Antibody substitutions against a Thoeris anti-defense 2-like protein

The target is a Thoeris anti-defense 2-like domain-containing protein from Caudoviricetes.

Target sequence: METTEVRTLSFSEVLNGLKAGRKYQRRGWAGKGLYVQLHGSLPAVSLEGETKYIDKFFVIVNGERVNTWVPSVSDLLAEDWIEVL

Starting antibody Fv, with heavy (HC) and light (LC) chains each numbered sequentially: VH: EVQLVQSGAEVKKPGASVKVSCKASGYTFTWHDLHWVRQAPGQGLEWIGGIKPKTGEPKYRQKFQGRVTMTADTSTSTVYMELSSLRSEDTAVYYCARYVVFRTGDDTHAMLDVWGQGTLVTVSS VL: DVQVTQSPSSLSASVGDRVTITCRSSQSLLFENGNSALSWYLHKPGKAPQLLIYEASNRASGVPDRFSGSGSGTDFTLTISSLQPEDFATYYCMQDFDYPWTFGQGTKVEIK

Co-folded model of the target and the binder:
């Protein structure tokens, strides 16, 4: 089985990569399809004749599911972040 | 071949400071963290702290906070651990170790895979 | 802080014996991906510690097949299936789940 060393990142590096559209995970999320990404604006919606816009937010992806993600203090202070290719 | 080579043994008096070096070779220095572990005579292994060489950010065990300083010099691929206000209970062998992170398939693993040869620090009056 | 406790503190054994050492954590070491942050080391006087097992059950490169690790979450075991003369040493478990990283107190394996 092939092994590949990977660089670990602090969250400050992750934040810059998230802004550039890159995907990241904590060491303990690997192999589960879990990662975070900055999601761009969702399509506008029309409610009662008014157009509403959805601003960018972080998401956590879990296989087929996507949810909003708010980093915890543990996430912000973590140094075990890795890029998902 | 990944290697960690430490500086030589030191004899110090109580109240002094010691600075131990750990020179890395055989890998990209800024990719992997380095950690320090010590063993006092008749005692087990004790984690002291670690440092991320790229950012220079350290983590210390609370009991050493305020007495230990870890630094990294990327130009020489060397990490330093300085311990101040030495006491007799600081007599120990001090090891540096590499914390490698790696993938196998989609999974990710980490381990302290390579250790330095150790540096004996003796604190005696 | 996460505490890890080994059992026994020491044991006497003969070459060829099966040896088991246990490590128990005060908190779960289980990541979301099912891996546990528990490693095992061999340490001999005058030498650097040597990694044997990482993440509970994975044998490090170059470590003989007689060494195996098992367990998950809070309870872990290192097994030496047939003790060899070079295996008389002190063994440590370590958790790297959360800072501060902590070692077990050690298990000294002595010749009977």
């Amino acid at each position: 089985m092939e092994t590949t060393e990977v660089r670990t990142l602090s969250f400050s590096e992750v934040l810059n990569g998230l802004k550039a559209g890159r995907k990241y995970q904590r060491r303990g999320w690997a192999g589960k399809g879990l990662y975070v990404q900055l999601h761009g604006s969702l399509p506008a919606v029309s409610l009662e004749g008014e157009t509403k816009y959805i601003d960018k937010f972080f998401v956590i992806v879990n296989g087929e599911r996507v949810n909003t993600w708010v980093p915890s203090v543990s996430d912000l202070l973590a140094e075990d972040w890795i890029e998902v290719l | 071949e990944v290697q960690l080579v430490q500086s030589g043994a030191e004899v110090k008096k109580p109240g002094a400071s010691v600075k131990v070096s750990c020179k890395a070779s055989g890998y990209t220095f800024t990719w992997h963290d380095l950690h320090w572990v010590r063993q006092a005579p008749g005692q087990g292994l004790e984690w002291i702290g670690g440092i991320k060489p790229k950012t220079g950010e350290p983590k210390y065990r609370q009991k050493f906070q305020g007495r230990v300083t870890m630094t990294a010099d990327t130009s020489t691929s060397t990490v330093y651990m300085e311990l101040s206000s030495l006491r007799s209970e600081d007599t120990a062998v001090y090891y540096c170790a590499r914390y490698v992170v790696f993938r196998t398939g989609d999974d990710t693993h980490a381990m302290l895979d390579v250790w330095g040869q150790g540096t004996l620090v003796t604190v005696s009056s | 802080d996460v505490q890890v406790t080994q059992s026994p503190s020491s044991l006497s054994a003969s070459v060829g014996d099966r040896v088991t050492i246990t490590c128990r954590s005060s908190q779960s070491l289980l990541f979301e991906n099912g891996n546990s942050a528990l490693s095992w080391y061999l340490h001999k006087p005058g030498k650097a510690p040597q990694l044997l097992i990482y993440e509970a059950s994975n044998r490090a490169s170059g470590v003989p097949d007689r060494f195996s690790g098992s367990g998950s979450g809070t309870d872990f075991t290192l097994t030496i299936s047939s003790l060899q003369p070079e295996d008389f040493a002190t063994y440590y478990c370590m958790q790297d789940f959360d800072y501060p990283w902590t070692f077990g107190q050690g298990t000294k394996v002595e010749i009977k």

All structures and binding effects here come from computation, not from experiment.

The first candidate puts histidine in place of HC Asp106, and predicted affinity is about that of the start. Either residue forms a backbone-to-backbone hydrogen bond with target Gly31. Such a bond needs no particular side chain, which probably explains the tolerance. The start remains the running best.

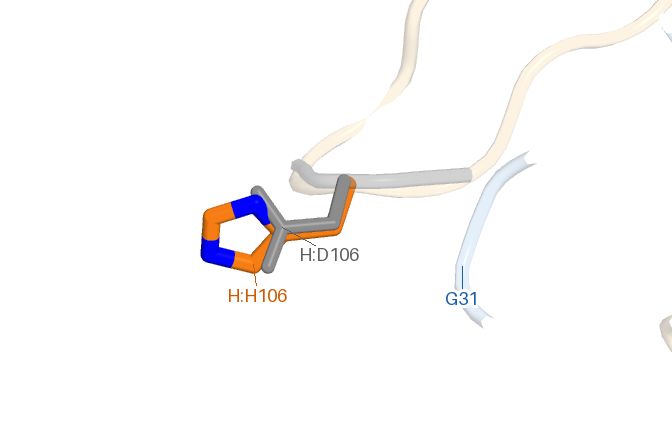
Histidine in place of HC Asp106 beside target Gly31, with the old side chain gray, the new one orange and the target blue. Throughout, dashed lines are the polar contacts of just the one model drawn; some don't hold up in repeat predictions, and the text doesn't count them.

Next come aspartate in place of HC Trp31 and threonine in place of HC Glu57, and the pair scores level with the running best. Tryptophan lies against target Val6 and Arg7, whereas the smaller aspartate keeps only Arg7. Position 57 just grazes target Glu79 in either form. Neither original side chain appears essential, but neither substitution is kept.

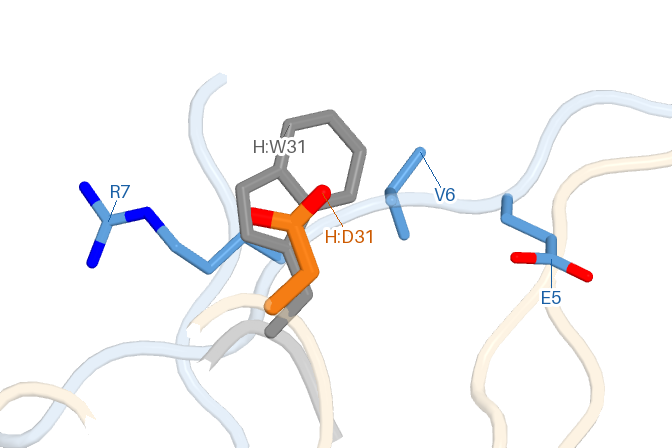
Aspartate in place of HC Trp31, with target Glu5, Val6 and Arg7.

With aspartate in place of HC Trp31 and serine in place of HC Val101, predicted affinity falls steeply. Val101, in the third HC binding loop, pairs its backbone with target Val6 and rests against Val6 and Thr8. The candidate cannot be placed reliably on the target, so its contacts are unknown. Since Asp31 is tolerated in the previous pair, suspicion falls on trading a nonpolar, strand-favoring valine for a small polar serine, although serine is not tested alone.

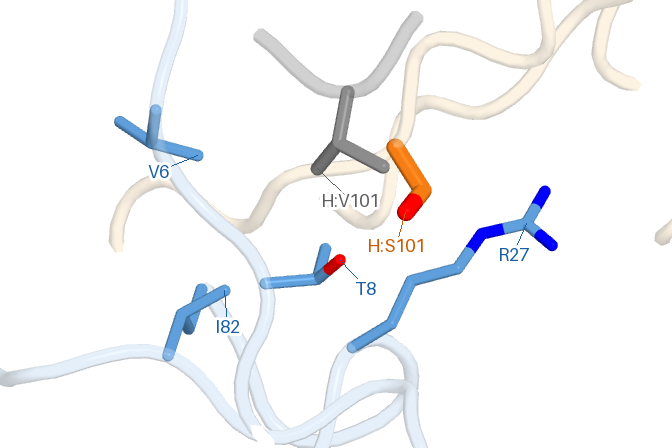
Serine in place of HC Val101, overlaid on the earlier design's pose, with target Val6, Thr8, Arg27 and Ile82.

Leucine in place of HC Arg103 leaves predicted affinity essentially unchanged. It preserves the main-chain hydrogen bond with target Thr4 and the packing against Val6, while giving up a bond to the Glu83 backbone. Backbone pairing and a stretch of hydrocarbon seem sufficient here. Arginine stays.

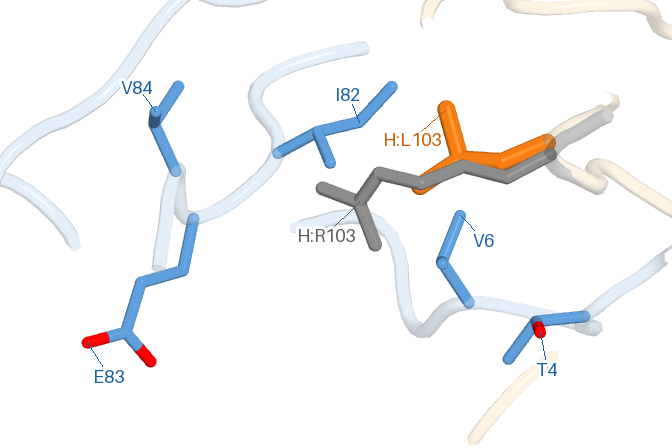
Leucine in place of HC Arg103, with target Thr4, Val6 and Glu83.

Serine in place of HC Thr108 also scores alongside the running best. Lacking threonine's methyl group, it loses contact with target Ile82 and instead hydrogen-bonds to the backbone of target Arg27. One interaction may offset the other, and serine is not carried forward.

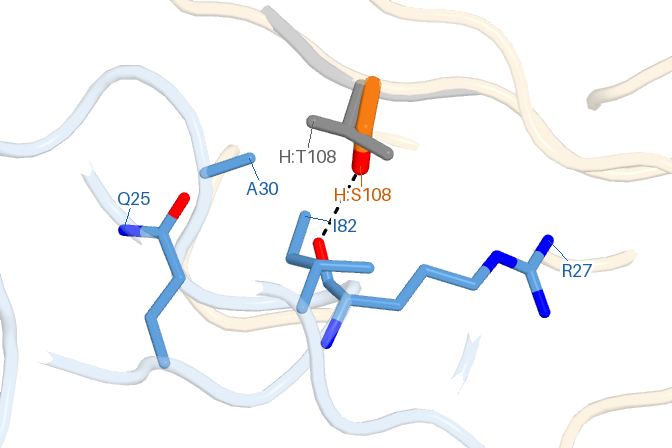
Serine in place of HC Thr108, with target Arg27, Ala30 and Ile82.

Proline in place of LC Phe31 brings a predicted loss. The phenyl ring lies across target Arg27 and Gly28, while proline makes no lasting contact, and nearby LC Asn33 stops packing against Gly28. Losing the broad aromatic surface is a likely cause, and proline may also constrain the loop. The start is still the running best.

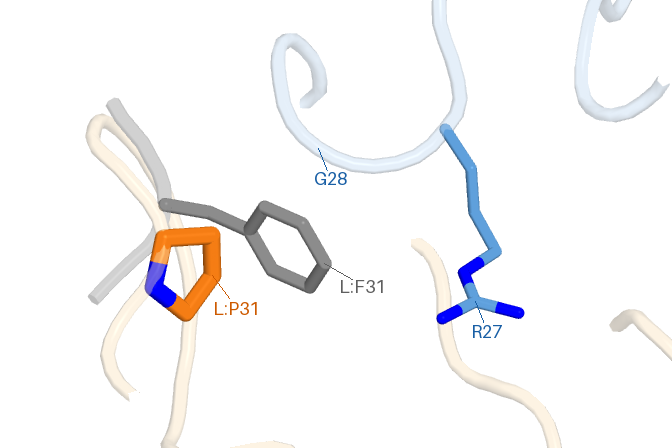
Proline in place of LC Phe31, with target Arg27 and Gly28.

With tryptophan in place of HC Phe102, predicted affinity holds steady. Phenylalanine touches target Thr3, and the larger ring reaches Glu5 as well, while HC Thr104 switches from packing against Thr3 to hydrogen-bonding with it. The extra reach brings no clear benefit, and tryptophan is set aside.

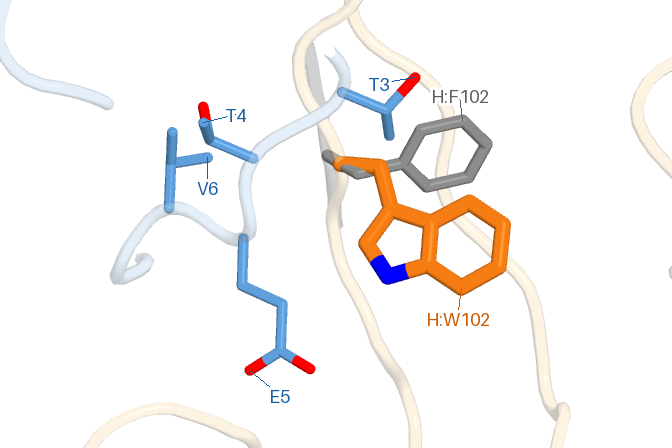
Tryptophan in place of HC Phe102, with target Thr3 through Val6.

With leucine in place of HC Phe102, predicted affinity rises. Leucine contacts target Thr3 and Glu5, and HC Thr104 again bonds to Thr3. Elsewhere, HC Trp31 gains a backbone bond with target Thr8, and HC Thr108 meets target Ala30. Tryptophan at 102 also reaches Glu5, so that contact alone cannot explain the gain. A smaller, more flexible side chain may let the loop settle better against the target's N-terminal segment. This candidate becomes the running best.

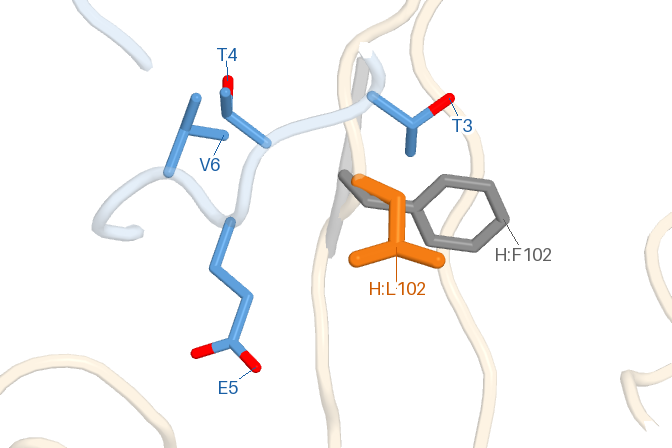
Leucine in place of HC Phe102, with target Thr3 through Val6.

The next candidate has arginine in place of HC Leu102 and valine in place of HC Thr108, and it scores about even with the running best. Arginine retains the contacts with target Thr3 and Glu5 and adds a salt bridge to Glu5. Valine, like threonine, touches target Ala30 and Ile82. A level result can mean neutral substitutions or opposing ones, and the pair is not adopted.

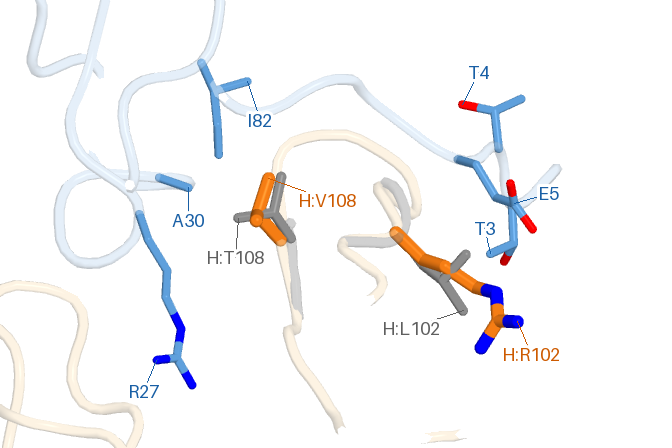
Arginine in place of HC Leu102 and valine in place of HC Thr108, with target Thr3, Glu5, Ala30 and Ile82.

Valine in place of HC Thr108, on its own, gives a predicted gain. Its partners are still target Ala30 and Ile82, but a methyl group replaces the hydroxyl, which plausibly suits these nonpolar neighbors. LC Asn33 also gains hydrogen bonds to the backbone of target Arg27 and Gly28. Val108 joins Leu102 in the running best. By comparison, Arg102 appears to cancel this benefit in the previous candidate, perhaps because its salt bridge does not repay the cost of pulling charged groups away from water.

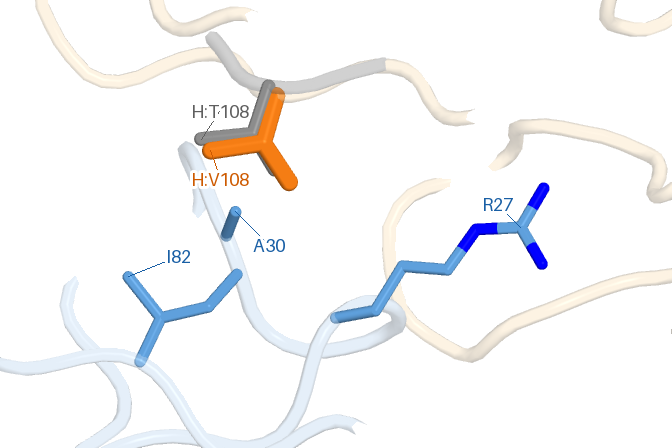
Valine in place of HC Thr108, with target Arg27, Ala30 and Ile82.

Glutamine in place of LC Phe31 scores far below the running best. It still touches target Gly28 but loses the ring's contact with Arg27, and HC Trp31 loses its hold on target Val6 and Thr8. Proline and glutamine both forfeit the Arg27 contact, which suggests that an aromatic face against this arginine matters. Phenylalanine stays.

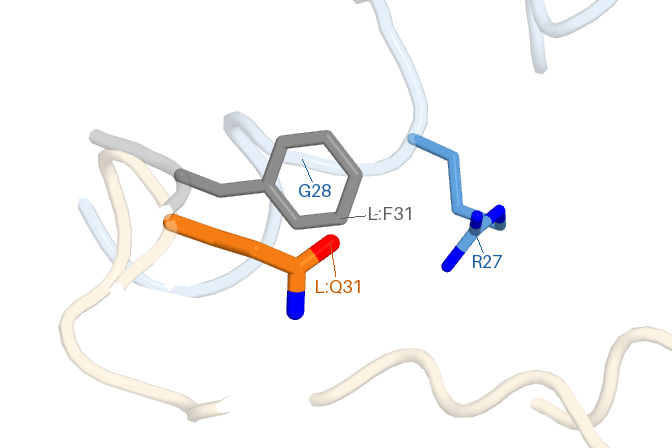
Glutamine in place of LC Phe31, with target Arg27 and Gly28.

With isoleucine in place of HC Trp31 and asparagine in place of HC Arg98, predicted affinity is higher. In the running best, tryptophan spans target Glu5, Val6 and Arg7 and shares a backbone bond with Thr8, whereas isoleucine touches only Glu5. Asparagine gives up arginine's salt bridge to Glu5 and has no stable target partner. These local losses do not explain the result. Elsewhere, however, HC Asp33 no longer sits near the like charge of target Glu79 and bonds to Thr8, while HC Glu57 bonds to target Ser10, though it approaches the negative Glu13. The loops may therefore sit more favorably overall. Both substitutions enter the running best, and neither can be credited separately.

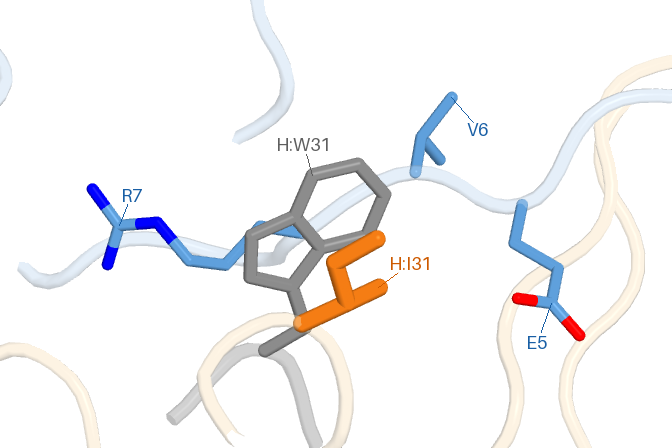
Isoleucine in place of HC Trp31, with target Glu5, Val6 and Arg7.

With valine in place of LC Asn33, predicted affinity is lower. Asparagine hydrogen-bonds to the backbone of target Arg27, Gly28 and Ala30. Valine touches the whole stretch from Gly28 to Lys32 but makes none of those bonds. Exposed backbone offers polar groups, and broader nonpolar contact apparently cannot replace an amide that satisfies them. Asparagine is retained.

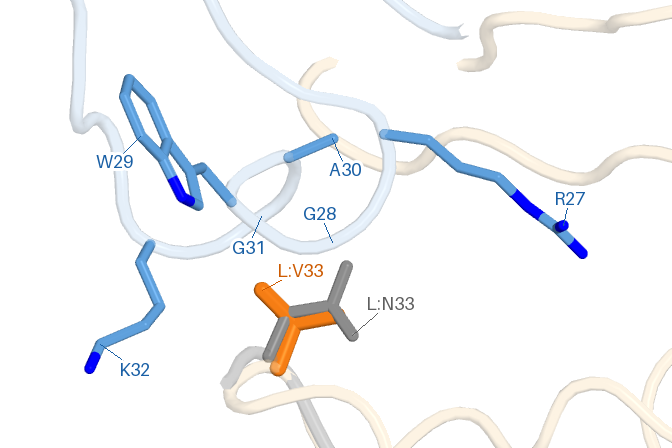
Valine in place of LC Asn33, with target Arg27 through Lys32.

Serine in place of HC His32 makes no appreciable difference to predicted affinity. Histidine both hydrogen-bonds to target Glu5 and leans against it. Serine keeps the bond, and HC Val100 picks up packing against Glu5, so the ring seems dispensable. The running best keeps histidine.

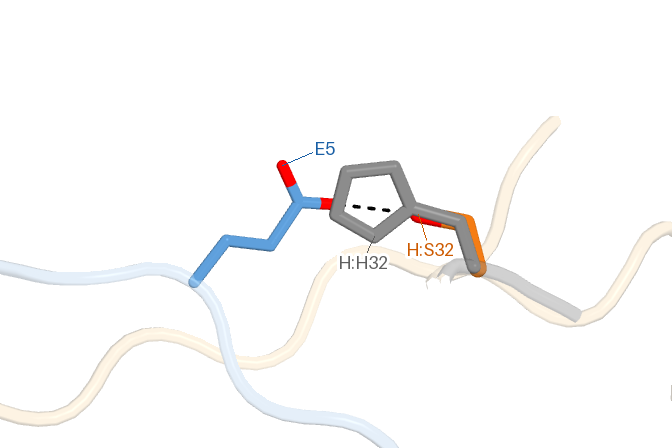
Serine in place of HC His32, with target Glu5.

Isoleucine in place of HC Val108 scores on a par with the running best. Both branched, nonpolar side chains rest against target Ala30 and Ile82. The site seems to accept the extra carbon without rewarding it, and valine remains.

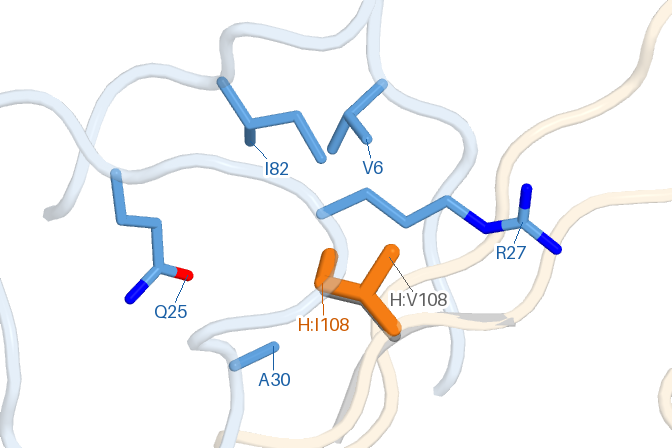
Isoleucine in place of HC Val108, with target Arg27, Ala30 and Ile82.

The best design overall carries isoleucine in place of HC Trp31, asparagine in place of HC Arg98, leucine in place of HC Phe102 and valine in place of HC Thr108, with the LC unchanged. Its predicted affinity is far higher than that of the start, and its interface is modelled with confidence.

Final sequence: VH: EVQLVQSGAEVKKPGASVKVSCKASGYTFTIHDLHWVRQAPGQGLEWIGGIKPKTGEPKYRQKFQGRVTMTADTSTSTVYMELSSLRSEDTAVYYCANYVVLRTGDDVHAMLDVWGQGTLVTVSS VL: DVQVTQSPSSLSASVGDRVTITCRSSQSLLFENGNSALSWYLHKPGKAPQLLIYEASNRASGVPDRFSGSGSGTDFTLTISSLQPEDFATYYCMQDFDYPWTFGQGTKVEIK

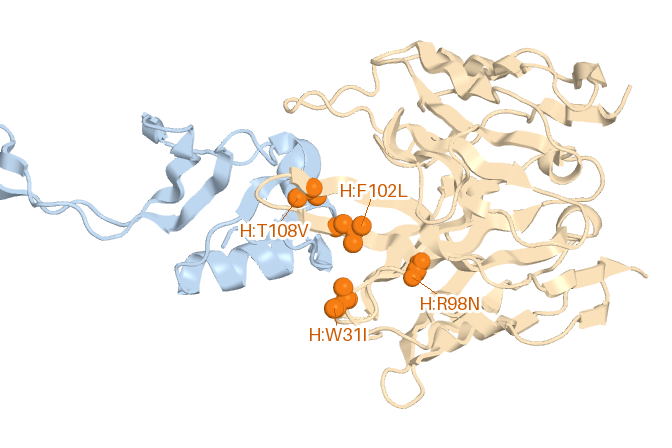
The whole final complex, with the target pale blue, the binder pale orange and the side chains that differ from the start as orange spheres.

The predictions favor a binder whose third HC loop pairs with the backbone of target Thr4 and Val6, through HC positions 103 and 101. Valine is the safer choice at 101, while 103 accepts arginine or leucine. Between them, leucine at 102 is preferred to an aromatic ring or arginine. At HC 108, valine or isoleucine suits the nonpolar patch of target Ala30 and Ile82. HC Ile31 and Asn98 are favored as a pair, and HC 32 and 106 tolerate the replacements tried, which preserve their hydrogen bonds.

Around target Arg27, the predictions favor the aromatic ring of LC Phe31 and the amide of LC Asn33. LC Glu55 and Asp96 form salt bridges with that arginine, though no candidate tests them. The changes to avoid are removing the ring at LC 31, making LC 33 nonpolar and, probably, putting a small polar residue at HC 101. Extra bulk or an added salt bridge does not by itself raise predicted affinity against this target.